Student: The target is the YHS domain-containing protein from a Leptospiraceae bacterium.

Target sequence: MRTILFTILLLSLSSAIGAREIYVKDGLGNSGYDVVSYFTDGKAIRGNPFYESKYLGVTWRFSSEANKKLFDANPEKYMPQYGGYCAWAVAEKDELYPTDPKAFAIKNGKLYLNYDEDVQSDWLEDAERFIQKADKNWKHHQ

Starting nanobody, numbered sequentially: QVQLQESGGGLVQAGGSLRLSCAASGSDSTLKIMGWYRQAPGKQREFVAISFDGGPRYAGSVKGRFTISRDNAKNTVYLQMNSLEPEDTAVYYCNVFWKTRDYWGQGTQVTVSA

Computed backbone of the complex, before any changes:
């Protein structure tokens, strides 16, 4: 009753607005880390101010020109799920928590980020169930 | 381990202001996520505001009227509440997320009279 009633109201507002919640730190998506490098190199790499793109009103940095070009050609492929907010917190708390760019996983071609490595470890033990819960809950934040 | 002490609640007329404080102790490191929730009589506890690196965030009902801030040296979070309305009447709880657990204060009563 409690969360469901509040959740239903937020879903209605999110649908009417159409804007996406994106985690931004210091004006940068993903704390300035390269979202492409998770897919190409399997690790978190800091972006360079020389290689930037604007997407959905947010500045994204890349570690190379090649990665910037990959992002620009298909930004939705590299965008983190849940706007780059904590996948565990969306699933378990229905809340938008910050993320650590080093606490990541790629599942079924999608990038998931978590608050820290301890939360990431808990998330990985049941990732498919957390993803299903978070996908449902994420509608409340749009 | 983390202990939270709220203060600053009270009775205020509509249109008035209050400033809540929450001091955290018992942590061996800087707290990164601190926030405020509230619970009105007969209702469920609801989110008000949260402070984290890359924040803050606010509930839609308080955005533009409430401001969260923090003093990291004192592990203290504040809630400046302006343009208070009778609907803001509730017990306000401080919250900290630390080492995968939520910690809660005892709450402080805010009452806004018409």
């Amino acid at each position: 009753m409690r969360t469901i009633l509040f959740t239903i109201l937020l879903l209605s507002l999110s649908s009417a607005i159409g804007a996406r919640e994106i985690y931004v730190k210091d004006g940068l998506g993903n704390s300035g880390y390269d979202v492409v490098s998770y897919f190409t190199d399997g690790k978190a790499i800091r972006g360079n101010p020389f290689y930037e793109s604007k997407y959905l009103g947010v500045t994204w940095r890349f570690s190379s020109e090649a990665n910037k070009k990959l992002f620009d050609a298909n930004p939705e492929k590299y965008m983190p799920q849940y706007g780059g907010y904590c996948a565990w917190a969306v699933a378990e708390k229905d809340e938008l928590y910050p993320t650590d760019p080093k606490a990541f996983a790629i599942k079924n071609g999608k990038l998931y980020l978590n608050y820290d490595e301890d939360v990431q470890s808990d998330w990985l033990e049941d990732a498919e169930r957390f993803i299903q819960k978070a996908d449902k809950n994420w509608k409340h934040h749009q | 381990q983390v202990q939270l002490q709220e203060s600053g609640g009270g009775l205020v007329q509509a249109g008035g202001s209050l400033r809540l404080s929450c001091a955290a102790s018992g942590s061996d490191s800087t707290l990164k996520i601190m926030g405020w929730y509230r619970q009105a009589p007969g209702k469920q506890r609801e989110f008000v505001a949260i402070s984290f690196d890359g924040g803050p965030r606010y509930a839609g009902s308080v955005k533009g009227r409430f401001t969260i801030s923090r003093d990291n040296a004192k592990n203290t979070v504040y809630l400046q509440m302006n343009s208070l309305e009778p609907e803001d009447t509730a017990v306000y709880y401080c919250n900290v997320f630390w080492k995968t657990r939520d910690y809660w204060g005892q709450g402080t009563q805010v009452t806004v009279s018409a």

Tutor: Every structure and effect on binding here comes from computation, not experiment.

Student: Before I order Asp53→Glu with Phe97→Leu, do they hurt binding? Binder Asp53, in CDR2, contacts target Tyr23 and forms a salt bridge with Lys25; binder Phe97, in CDR3, rests against target Trp88, Tyr97 and Tyr115.

Tutor: No, they are predicted to be essentially neutral, so the start remains the current lead. Leu97 keeps only target Trp88, and Glu53 trades its old contacts for a backbone hydrogen bond to target Tyr115. The binder shifts, and its Lys32 pairs with target Asp116 and Asp118, perhaps offsetting the losses.

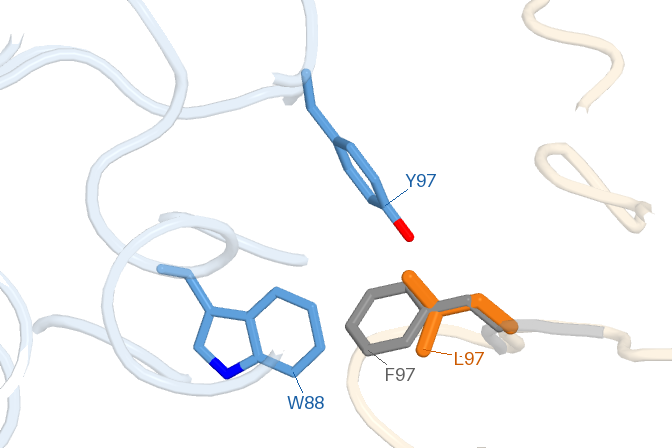
Phe97→Leu near target Trp88 and Tyr97 (blue), with the old side chain (gray) overlaid on the new (orange). Only one of the repeated predictions is pictured each time, with dashes for its possible hydrogen bonds; the text goes by what most predictions agree on, which may be fewer bonds.

Student: Would binding be better or worse after Lys32→Arg, Ile33→Val and Phe97→Thr? In CDR1, Lys32 grazes target Tyr115, while Ile33 contacts target Tyr97, Pro98 and Tyr115, sharing both tyrosines with binder Phe97.

Tutor: Far worse, by prediction. No reliable binding arrangement emerges. Shrinking two hydrophobic side chains may leave the target's aromatics poorly covered.

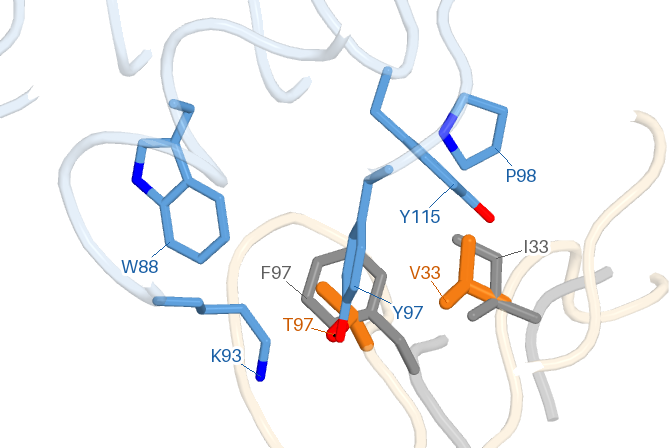
Phe97→Thr and Ile33→Val near target Trp88, Tyr97 and Tyr115.

Student: Would Gly54→Pro give me a better binder? This CDR2 glycine brushes target Tyr23, Val24 and Lys25.

Tutor: No, a far worse one is predicted, with no dependable placement. Proline's rigid ring may forbid a backbone shape the loop needs.

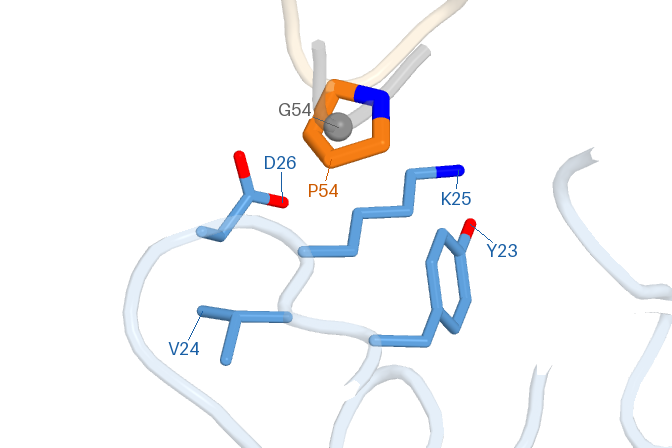
Gly54→Pro near target Tyr23, Val24 and Lys25.

Student: Do Ile33→Pro, Arg57→Ile and Asp102→Asn hurt? Ile33 covers the target's tyrosines, CDR2's Arg57 touches target Tyr85 and Leu96, and CDR3's Asp102 pairs with target Lys93.

Tutor: Yes, predicted binding suffers badly, and the complex is uncertain. Proline may distort CDR1 and asparagine cannot form a salt bridge, but the effects are inseparable here.

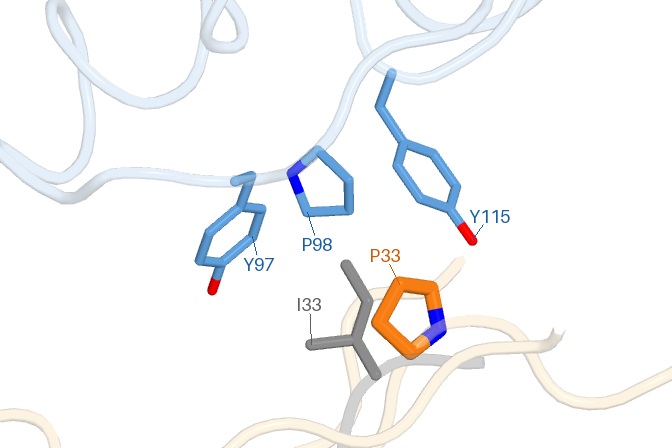
Ile33→Pro near target Tyr97, Pro98 and Tyr115.

Student: Is binding better or worse after Gly54→Gln and Phe97→Leu, replacing that lightly touching glycine and the ring against the target's aromatics?

Tutor: Better, as modelled, and both enter the current lead. Gln54 meets target Pro98 and hydrogen-bonds to Tyr115, while Leu97 keeps target Trp88. The binder shifts, bringing its Phe52 against target Tyr97 and Tyr115, and its Lys32 to target Asp116. Leu97 also appears in the neutral trial, which suggests Gln54 matters, though neither is tested alone.

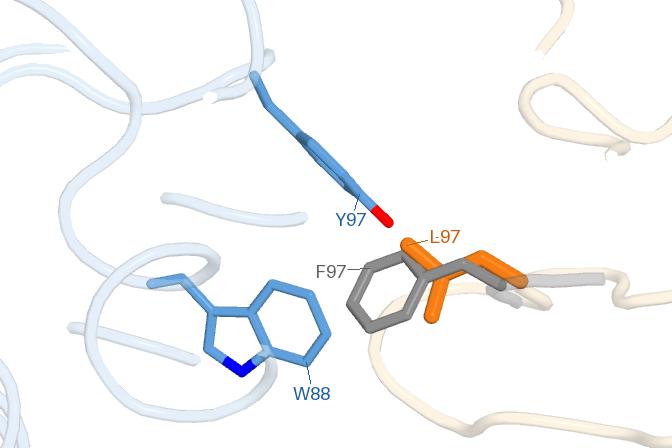
Phe97→Leu near target Trp88 and Tyr97, with the old binder overlaid on the new pose.

Student: Would Phe52→Tyr with Thr100→Phe make a better binder? CDR2's Phe52 lies against target Tyr97, Pro98 and Tyr115; CDR3's Thr100 touches target Trp88 and Val119 and hydrogen-bonds to Asp122.

Tutor: No, a much worse one is expected, with no clear fit. Both substitutions add bulk where space may be tight, and phenylalanine lacks threonine's hydroxyl.

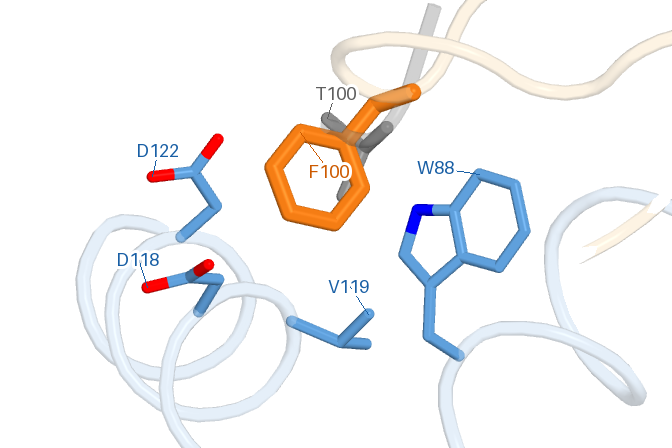
Thr100→Phe near target Trp88, Val119 and Asp122.

Student: Do Phe52→Leu and Arg57→Leu hurt? Phe52 covers the target's tyrosines, and Arg57 now hydrogen-bonds to the backbone of target Leu96.

Tutor: Yes, computed binding falls sharply, and the binder cannot be placed reliably. Leucine may cover too little of that aromatic surface, and its side chain cannot hydrogen-bond.

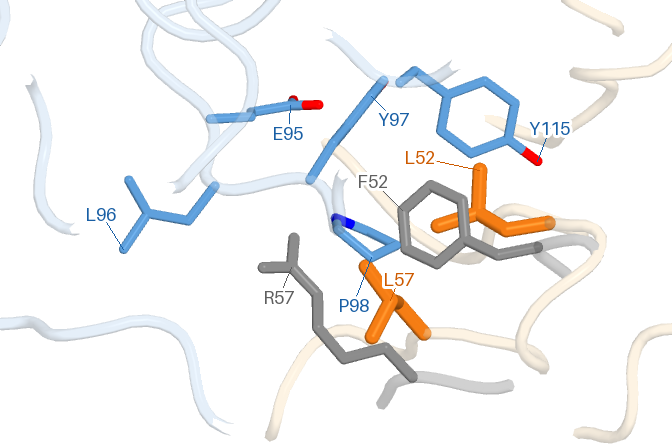
Phe52→Leu and Arg57→Leu near target Leu96, Tyr97 and Tyr115.

Student: Better or worse after Gln54→Phe and Asp102→Gln? Gln54 hydrogen-bonds to target Tyr115, and Asp102 pairs with target Lys93.

Tutor: Worse, in the prediction. Phe54 touches target Pro98 and Tyr115 without the hydrogen bond, and Gln102 hydrogen-bonds to target Lys93 without the charge. Either loss could be responsible.

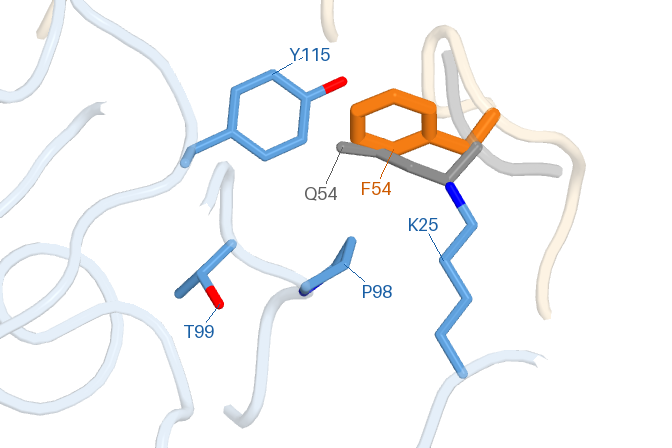
Gln54→Phe near target Lys25, Pro98 and Tyr115.

Student: Would ordering Phe52→Leu with Asp102→Arg improve things? They replace the ring on the target's tyrosines and the partner of target Lys93.

Tutor: No, the predicted binder is far worse, with no convincing complex. Arginine probably repels that lysine, though losing the ring may also contribute.

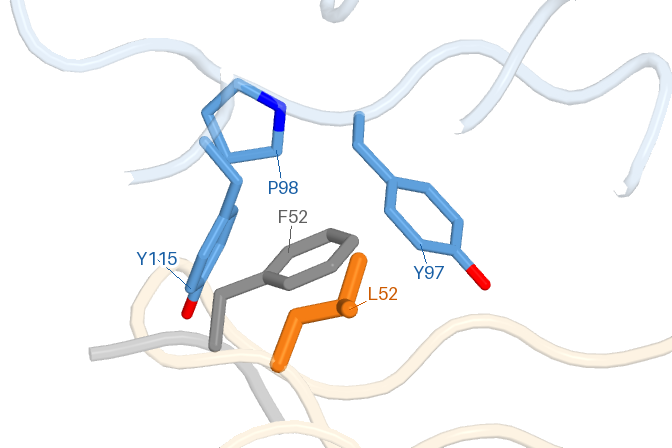
Phe52→Leu near target Tyr97, Pro98 and Tyr115.

Student: Does Arg57→Gln hurt, given the arginine's hydrogen bond to target Leu96?

Tutor: No, it is modelled as essentially neutral, and the current lead keeps arginine. Gln57 only skims target Leu96 and Pro98, so that hydrogen bond seems dispensable.

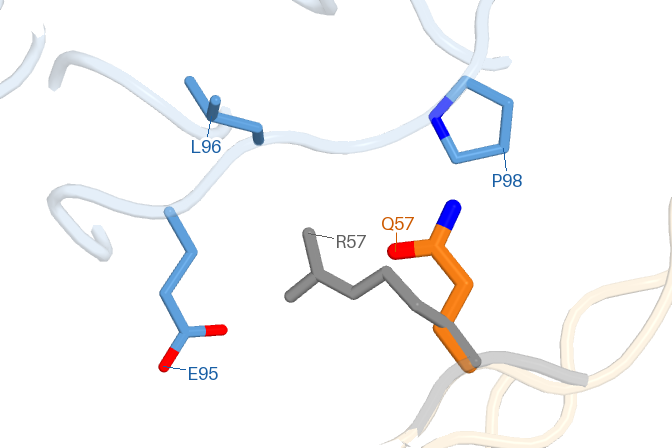
Arg57→Gln near target Glu95, Leu96 and Pro98.

Student: Would binding be better or worse after Lys99→Arg? This CDR3 lysine just reaches target Val119 and Asp122.

Tutor: Better, by prediction, and it joins the current lead. Arg99 forms salt bridges with target Asp118 and Asp122 and hydrogen-bonds to Asp118's backbone. Its broad guanidinium group probably suits two acids one helical turn apart.

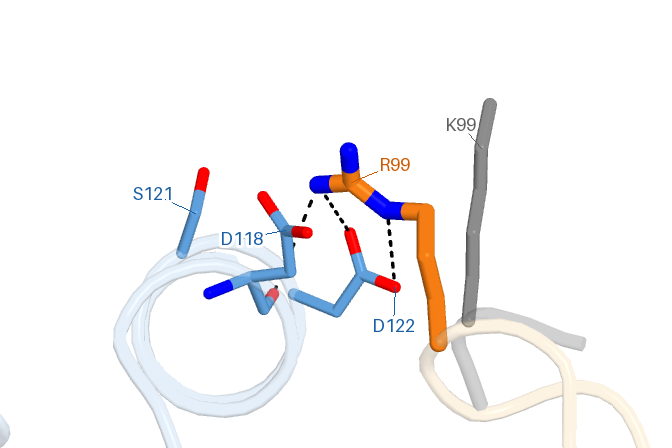
Lys99→Arg near target Asp118, Ser121 and Asp122.

Student: Would Asp102→Glu, at the salt bridge to target Lys93, give me a better binder?

Tutor: Yes, a better one is expected, and the substitution is kept. The bridge persists, and binder Leu97 gains contact with target Tyr97. The longer acid may let CDR3 settle more comfortably.

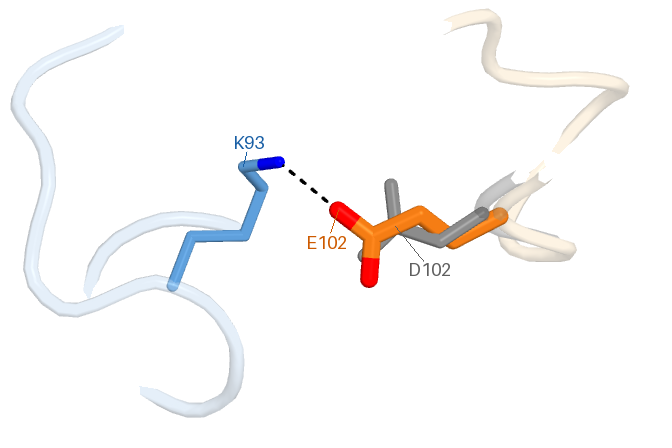
Asp102→Glu beside target Lys93.

Student: Do Phe52→Thr and Thr100→Leu hurt? Phe52 still covers the target's tyrosines, and Thr100 still hydrogen-bonds to target Asp122.

Tutor: Yes, predicted binding suffers greatly, leaving no trustworthy arrangement. Losing the aromatic ring, the hydroxyl or both is the likely cause.

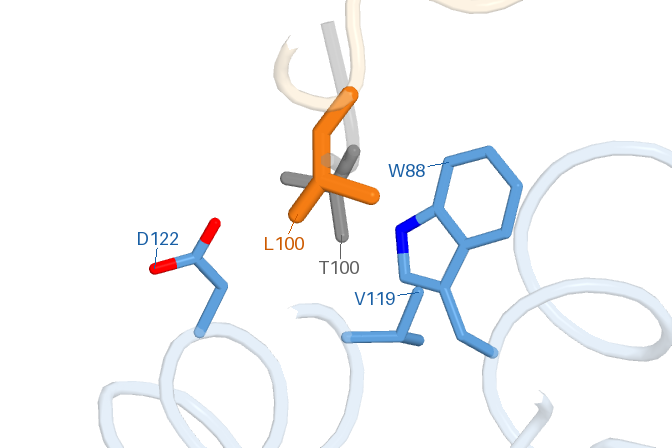
Thr100→Leu near target Trp88, Val119 and Asp122.

Student: Better or worse after Leu31→Phe? This CDR1 leucine has no consistent target contact.

Tutor: Neither, computed binding is similar, so leucine stays. Phe31 finds no lasting contact either, which may explain the tolerance, although binder Leu97 loses target Tyr97.

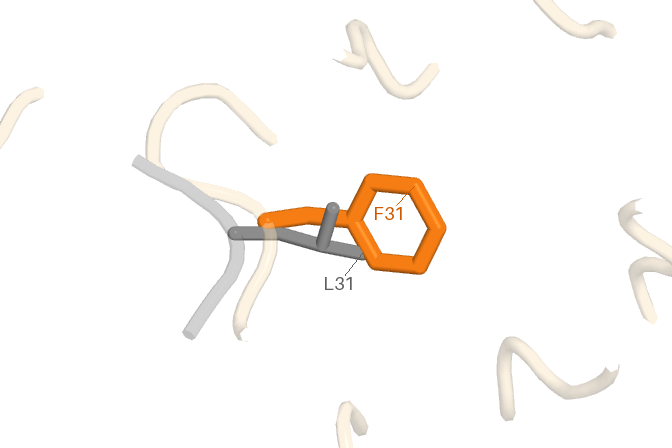
Leu31→Phe, with no target residue close enough to draw.

Student: Would Ile33→Glu, Ile50→Pro and Leu97→Phe make a better binder? All three old residues touch target Tyr97; Ile33 also meets target Tyr115, and Leu97 target Trp88.

Tutor: No, a far worse one is predicted, with its position unresolved. Phenylalanine is tolerated in the starting design, so a buried charge or a proline disturbing CDR2 seems likelier to blame.

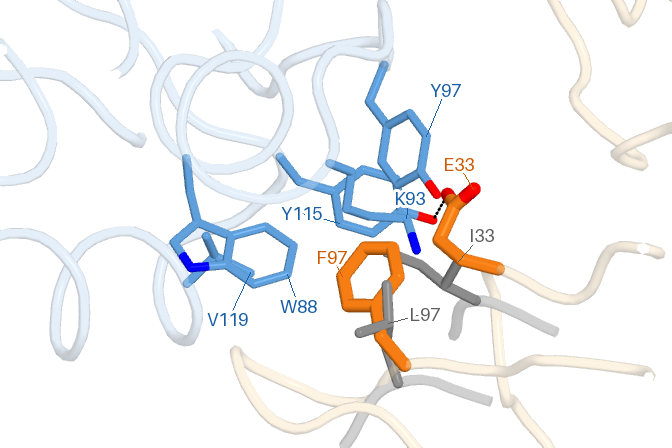
Leu97→Phe and Ile33→Glu near target Trp88, Tyr97 and Tyr115.

Student: Does Ile33→Gly alone hurt, replacing the side chain against target Tyr97 and Tyr115?

Tutor: Yes, modelled binding drops steeply. Gly33 makes no stable contact, and new contacts from binder Lys32 and Gln54 do not compensate. Isoleucine's hydrophobic bulk appears important.

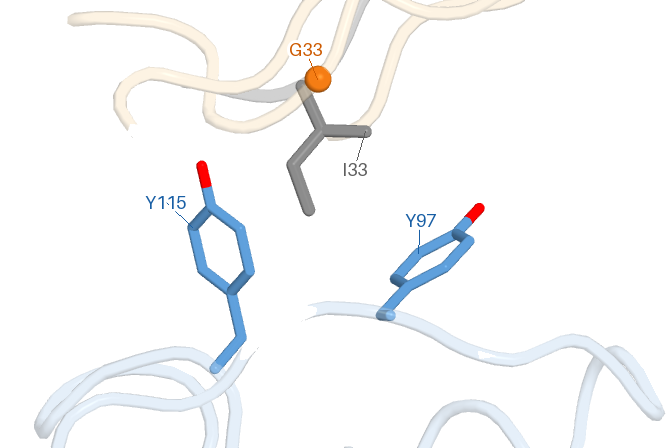
Ile33→Gly near target Tyr97 and Tyr115.

Student: Better or worse after Asp53→Glu, Pro56→Thr and Trp98→Arg? Asp53's backbone hydrogen-bonds to target Tyr115; CDR2's Pro56 and CDR3's Trp98 make no regular target contact.

Tutor: Better, by prediction, and all three enter the current lead. Glu53 adds a hydrogen bond to target Tyr115, despite nearing negatively charged Asp116. Binder Gln54 leaves target Pro98 and hydrogen-bonds to Lys25, while framework Tyr37 hydrogen-bonds to target Lys93. These bonds may explain the gain, but no single substitution can be credited.

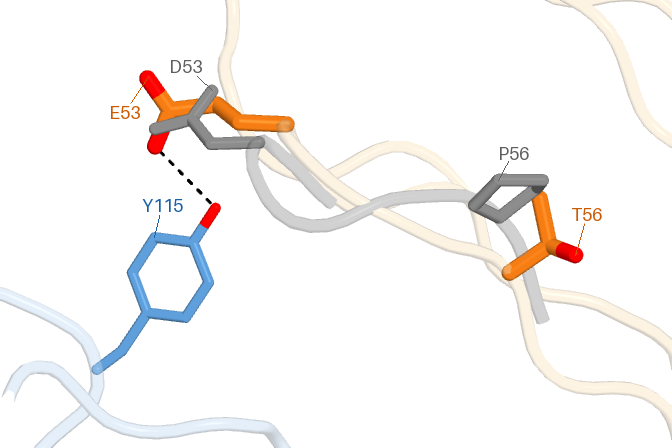
Asp53→Glu and Pro56→Thr, with target Tyr115.

Student: Which design is best overall?

Tutor: That one, predicted to bind far better than the start. It carries Asp53→Glu, Gly54→Gln, Pro56→Thr, Phe97→Leu, Trp98→Arg, Lys99→Arg and Asp102→Glu.

Final sequence: QVQLQESGGGLVQAGGSLRLSCAASGSDSTLKIMGWYRQAPGKQREFVAISFEQGTRYAGSVKGRFTISRDNAKNTVYLQMNSLEPEDTAVYYCNVLRRTREYWGQGTQVTVSA

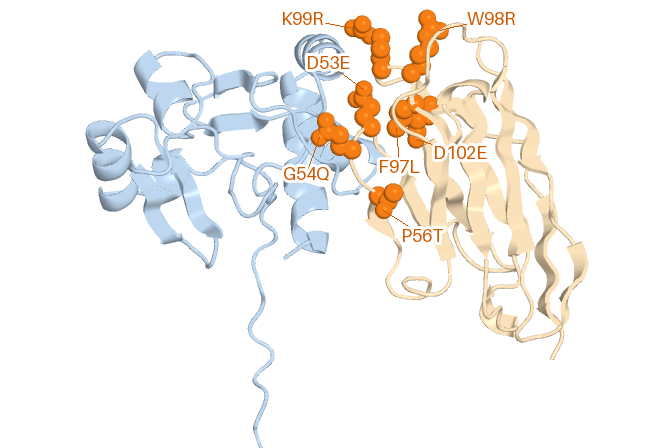
The final complex, with the target pale blue, the binder pale orange and the substituted side chains as orange spheres.

Student: What does this target want from a binder?

Tutor: The predictions favor a hydrophobic center, with binder Ile33, Ile50, Phe52 and Leu97 covering target Trp88, Tyr97, Pro98 and Tyr115. Around it they favor complementary charges: Arg99 for target Asp118 and Asp122, Glu102 for target Lys93, and Lys32 for target Asp116. Binder Tyr37, Glu53, Gln54 and Thr100 supply hydrogen bonds, while positions 31 and 57 tolerate some change.

They disfavor glycine at binder position 33 and proline at 54. Replacing Phe52, putting a large hydrophobic residue at 100 or removing the acid at 102 also looks risky, though those changes appear only alongside other substitutions.